# Side-chain replacements in a minibinder for biotin carboxyl carrier protein

The starting design was a 94-residue minibinder that paired its strands with the target's and laid a helix against a largely hydrophobic surface. Its target was the biotin carboxyl carrier protein of acetyl-CoA carboxylase from Lactobacillales.

Target sequence: MKTYEIDVNGKVYHVKVKEISPDQIPQTPASAAAPPVATAAPVKTVGEVGIEAPMAGTILEVKVKVGDTVQKGQTIAILEAMKMENEIVAPADGTITAVHVTASQAVESNQPIVSM

Starting binder: SNGRIVIAAELEVEFPSGIVVDLVGRLEANMDDDARPRSVIQPLPENDGVSQKDINRAMEIARAVLLFIPKKRKKGDDKVKTATIDDFTVTLIN

Binder strand 1 ran along target H14 to I20, strand 5 along target T3 to D7, and strand 3 beside target E85 to E87. Helix 1 covered target side chains including Y4, I6, M55, M82 and M84. All structures and binding effects described here were computed, and none was measured.

## Round 1: E60Y

E60, on the binder's helix, rested against target M55. Replacing it with tyrosine left the ranking about the same. The ring kept M55 and reached target M82, while binder N94 lost a hydrogen bond to target T3. The starting design remained the incumbent, the best so far.

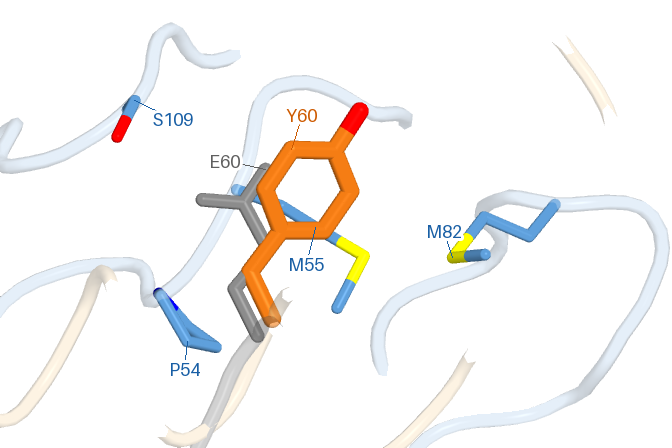
E60Y near target M55 and M82, with the old side chain gray, the new one orange and target residues blue. In every panel, a dashed line is a polar contact in that particular model; the description keeps to bonds found in a majority of the models.

## Round 2: A9V

A9 in strand 1 only grazed target V17 to I20. Valine scored level with the incumbent and was not kept. It sat more snugly against target V17, K18 and E19, apparently to little benefit.

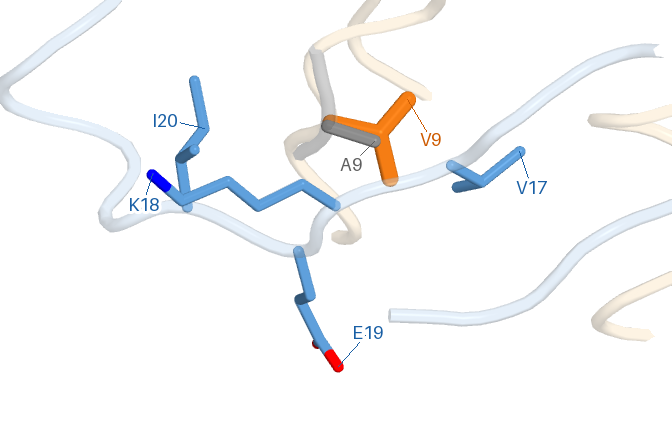
A9V beside target V17, K18, E19 and I20.

## Round 3: E10R, R38M and D87T

E10 in strand 1 lay against target I20, R38 in strand 3 formed salt bridges with target E85 and E87, and loop residue D87 brushed target D7 to N9. Together the replacements ranked lower and were dropped.

R10 kept its backbone bond to target K18 but left I20, M38 touched both glutamates without pairing charges, and T87 stayed peripheral. Binder E60 also lost target M55. No single loss could be blamed.

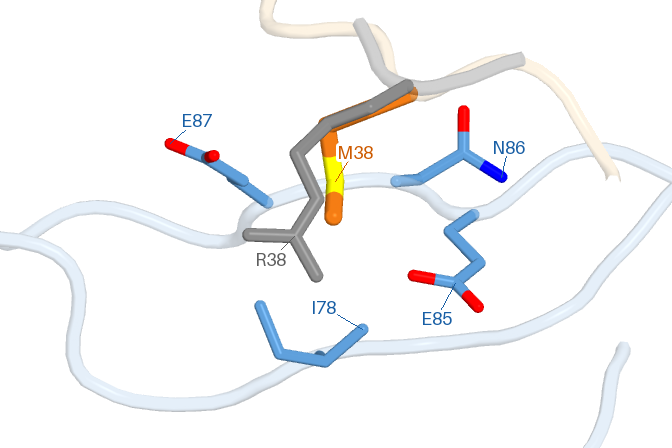
R38M among target I78, E85, N86 and E87.

## Round 4: V13A

V13 in strand 1 leaned on target V15. With alanine, computed binding hardly moved, and the incumbent stood. A13 only skimmed target H14 and V15, suggesting that the valine's packing had contributed little.

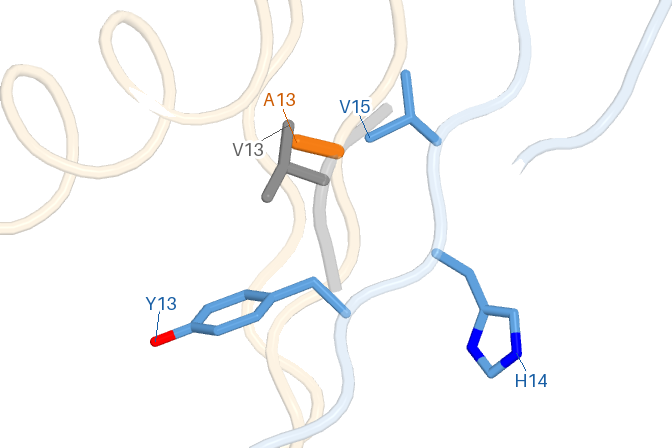
V13A opposite target Y13, H14 and V15.

## Round 5: F88L

F88 in strand 5 nestled among target I6, V8 and M82. The leucine variant was comparable by the score and was not adopted. It held I6 and V8 but fell short of M82, so that contact seemed dispensable.

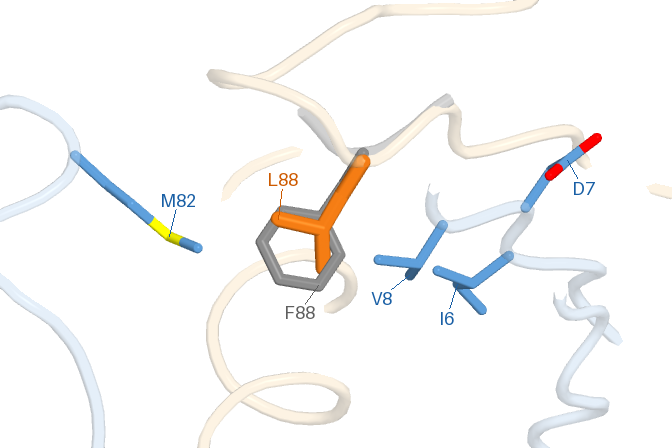
F88L with target I6, V8 and M82.

## Round 6: R63M

Helix residue R63 lay across target M84 and N86, hydrogen bonding to N86 and the E87 backbone. Computed binding went up with methionine, and R63M entered the incumbent.

M63 gave up those hydrogen bonds, kept the packing and added target M55. Nearby, binder M59 gained target P54, while R38 packed less against target E85. A flexible nonpolar side chain probably suited this methionine-rich patch better than arginine, whose charge is costly to shield from water.

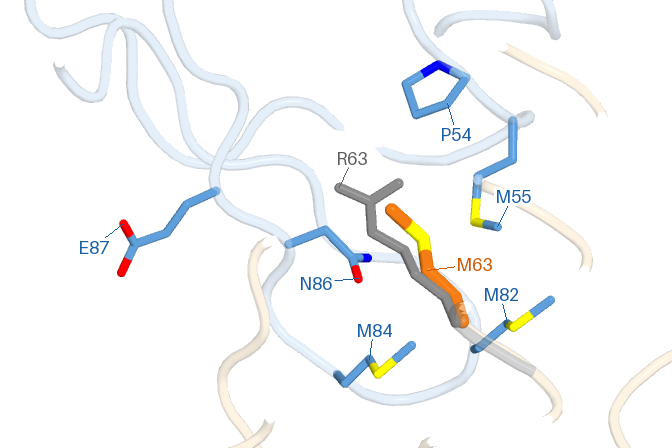
R63M amid target P54, M55, M82, M84 and N86.

## Round 7: A35D, E46S and D48A

None of these binder loop residues had a lasting contact with the target. The variant ranked alongside the incumbent and was set aside. The new side chains made no steady contacts either, which likely explained the indifference.

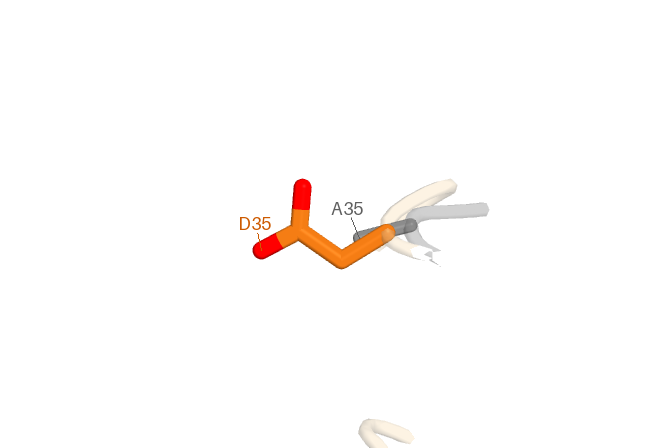
A35D, with no target residue near enough to draw.

## Round 8: A8S, P37V and R38E

A8 in strand 1 bonded to the backbone of target I20 and touched I20, P22 and I25. Loop residue P37 met target M84 and the E85 backbone, and R38 paired with the charge of target E85. This combination scored far below the incumbent and was discarded.

No reliable bound arrangement emerged, so the new contacts could not be read. Repulsion between E38 and target E85 and E87 was a plausible cause, though a polar serine or the loss of proline's rigidity could also have mattered.

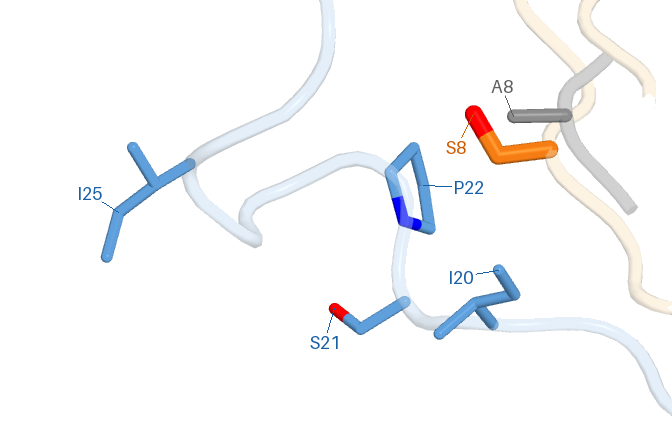
A8S with target I20, S21, P22 and I25.

## Round 9: I69M, P70L and F88H

On the helix, I69 lightly touched target Y4, V17 and E19, and P70 had no steady partner. F88 still sat among target I6, V8 and M82. The trio proved superior by the score and joined R63M in the incumbent.

M69 settled onto target V17, H88 preserved the phenylalanine's contacts, and L70 remained without a partner. Closer packing at 69 may have helped, as may removing a proline from a helix, but the effects were not separated.

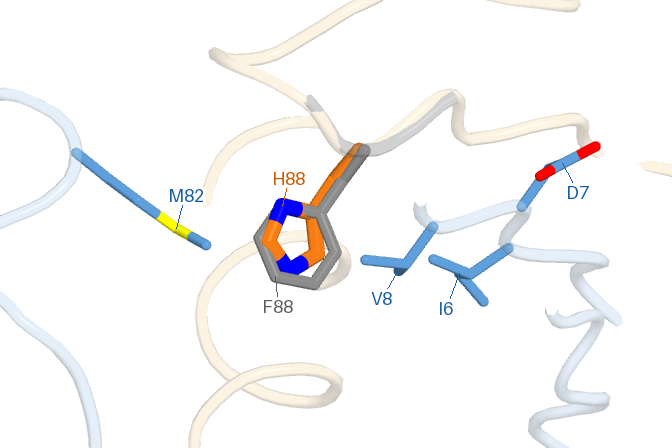
F88H against target I6, V8 and M82.

## Round 10: A8M, L27M and L92W

A8 fitted against target I20, P22 and I25, L27 in strand 2 grazed target M84, and L92 in strand 5 covered target K2 and Y4. Computed binding went down, so the incumbent stayed.

M27 gained a firmer hold on M84, but M8 lost its packing against I20 and W92 lost K2. Binder V24 and M63 also slipped off target I25 and P54, respectively. The bulkier residues may have disturbed the fit.

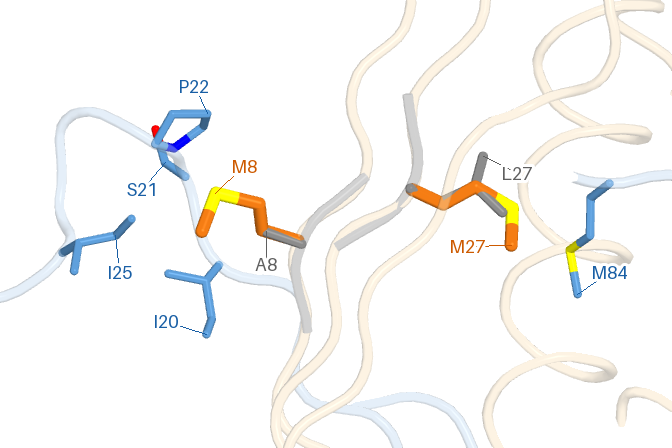
A8M and L27M with target I20, P22, I25 and M84.

## Round 11: S39G, R57Y and I93Y

S39 in strand 3 hydrogen bonded to target N86 and the backbones of E85 and E87. Helix residue R57 touched target Y13, and I93, near the binder's end, lay on target T3 and E5. The set was inferior by the score and went no further.

Both tyrosines retained the old contacts, and Y93 added a hydrogen bond to E5. G39 kept the backbone bonds but lost N86, and binder R38 lost its salt bridge to target E87. Glycine may have loosened the strand, although it was not tested alone.

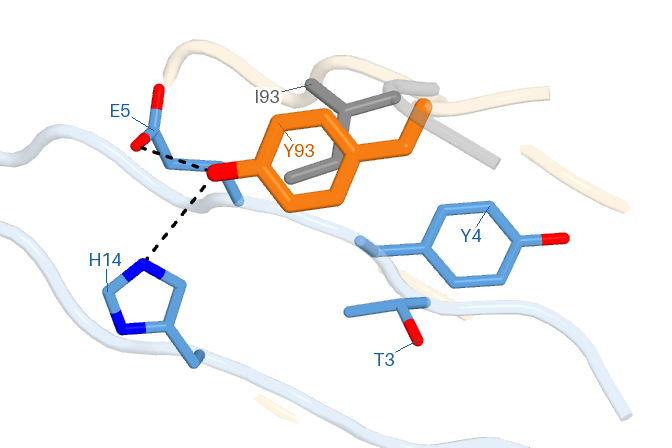
I93Y near target T3, Y4, E5 and H14.

## Round 12: V40I

V40 in strand 3 rested on target E87. Isoleucine made no appreciable difference to the ranking, and valine stayed. The extra methyl group found no new partner.

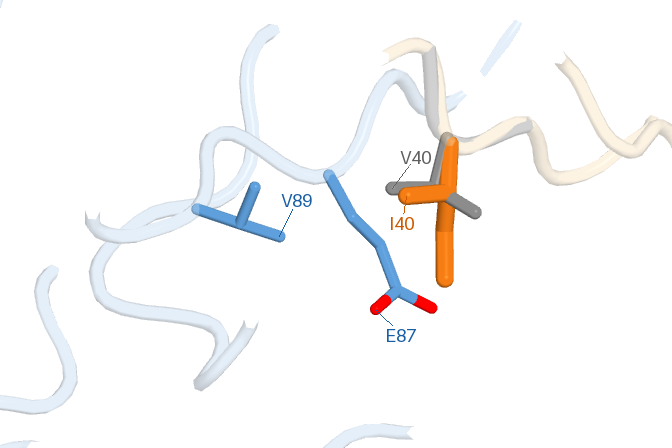
V40I beside target E87 and V89.

## Round 13: L11E, F15L and L92D

In strand 1, L11 contacted target V15 and V17, and F15 met target Y13. L92 lay on target K2 and Y4. The variant ranked lower and was rejected.

L15 still reached Y13, but E11 scarcely met the valines and D92 kept only Y4. Putting carboxylates where leucines had covered nonpolar surface was the likeliest cost.

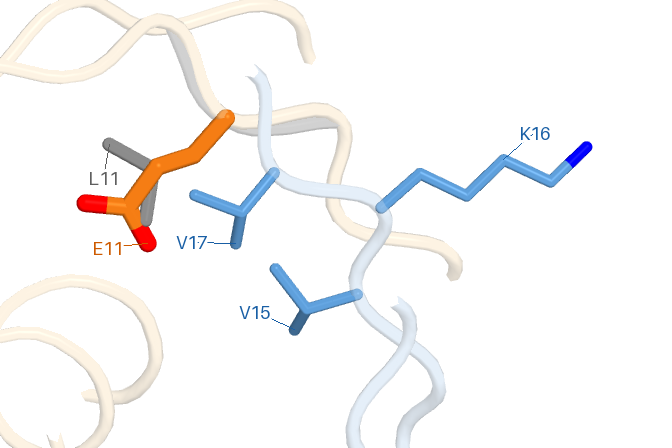
L11E facing target V15, K16 and V17.

## Round 14: F15L, R38K and S39V

F15 touched target Y13, R38 formed salt bridges with target E85 and E87, and S39 hydrogen bonded to target N86. Computed binding held roughly steady, leaving the incumbent in place.

L15 kept Y13, K38 lost the salt bridges, and V39 traded the N86 bond for packing against target M84 and N86, with backbone pairing intact. Either those polar side-chain contacts were worth little, or the valine compensated.

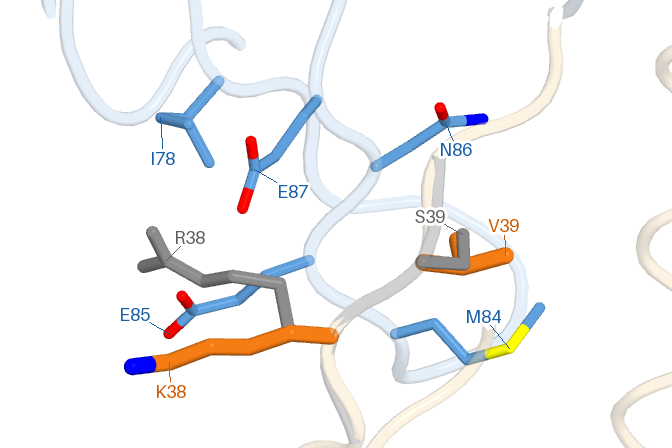
S39V and R38K near target M84, E85, N86 and E87.

## Round 15: E10R, G25D and R73Q

E10 lay against target I20, G25 in strand 2 skimmed target I25, and helix residue R73 formed a salt bridge with target E19. The result ranked far lower and was not carried forward.

R10 again left I20, neither D25 nor Q73 held a target contact, and binder S39 lost its bond to target N86. E10R had now featured in two setbacks, but the broken salt bridge or strain from replacing glycine could also have contributed.

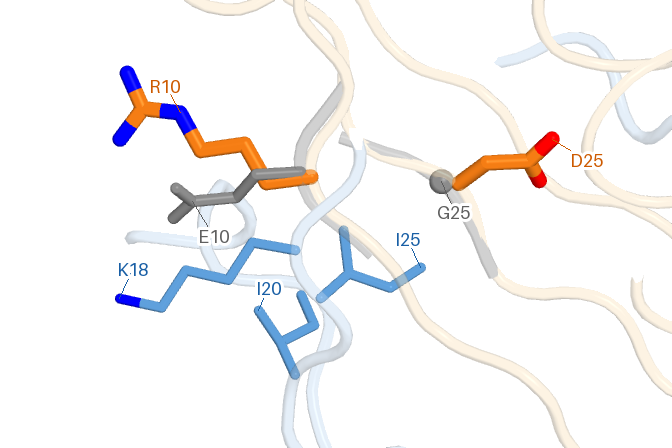
E10R and G25D with target K18, I20 and I25.

## Round 16: E10Y, N56H and A64Y

E10 contacted target I20. On the helix, N56 hydrogen bonded to target E52 and N110, and A64 sat against target M82. These replacements scored below the incumbent, which was retained.

Y10 and Y64 kept their predecessors' partners, while H56 held the N110 bond but merely touched E52. Binder I85 lost target M82, M63 lost target P54, and A8 lost target P22. Crowding by Y64 or the missing E52 bond might have been responsible.

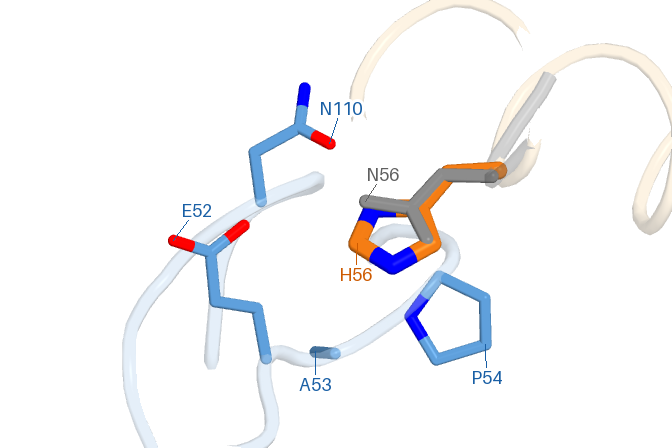
N56H among target E52, A53, P54 and N110.

## Round 17: A9E

A9 made only glancing contact with target V17 to I20 and with I25. With glutamate, computed binding went down, and alanine stayed.

E9 pressed against target V17 and E19 and bonded to the E19 backbone. However, binder R73 lost its salt bridge to E19, and A8 lost target I25. Since valine had been tolerated here, a negative charge beside E19 was a likelier problem than added bulk.

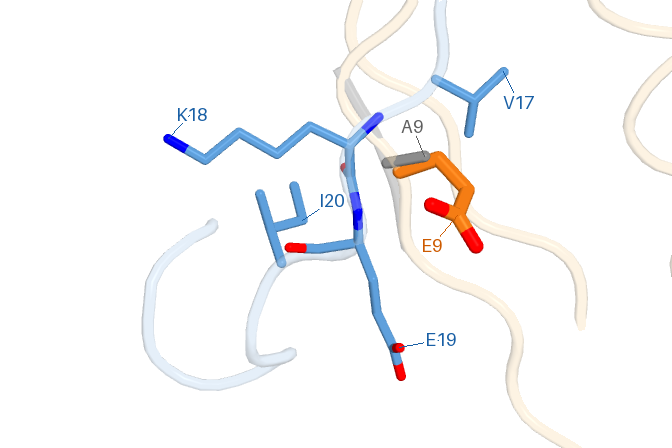
A9E next to target V17, K18, E19 and I20.

## The final design and what the target wanted

The best design came from round 9 and carried R63M, I69M, P70L and F88H. It ranked far higher than the start, and its interface was predicted with confidence.

Final binder: SNGRIVIAAELEVEFPSGIVVDLVGRLEANMDDDARPRSVIQPLPENDGVSQKDINRAMEIAMAVLLFMLKKRKKGDDKVKTATIDDHTVTLIN

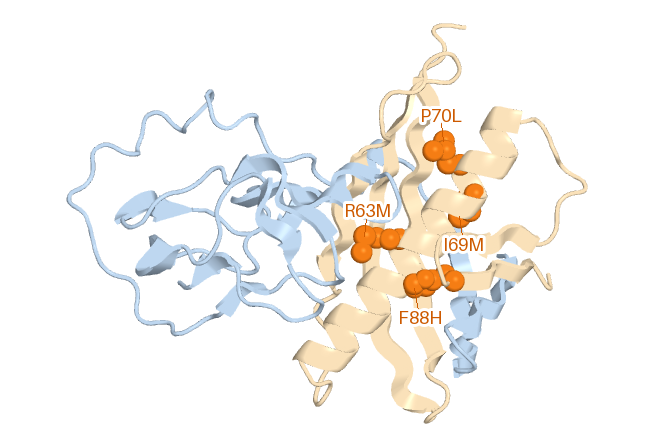
The final complex, with the target pale blue, the binder pale orange and side chains changed from the start as orange spheres.

The predictions favored a binder with backbone pairing at positions 8, 10, 12 and 14, at 37 and 39, and at 89, 91 and 93, around a nonpolar helix face of I61, M63, A64, V65, L67 and F68. Methionine at 63, against target M55 and M84, was the only gain isolated by a single replacement. M69, L70 and H88 were favored as a group, and position 88 also accepted leucine.

Less certainly, because the evidence came from combined replacements, the predictions favored small residues at binder positions 8, 25 and 64, leucines at 11 and 92, and keeping E10, N56 and R73. Serine or valine appeared workable at 39.

They disfavored glutamate at binder position 9, as well as combinations that put acids at 11, 25, 38 or 92, arginine at 10 or glycine at 39. Simply enlarging the side chain at 9, 40 or 60 brought no predicted gain in binding.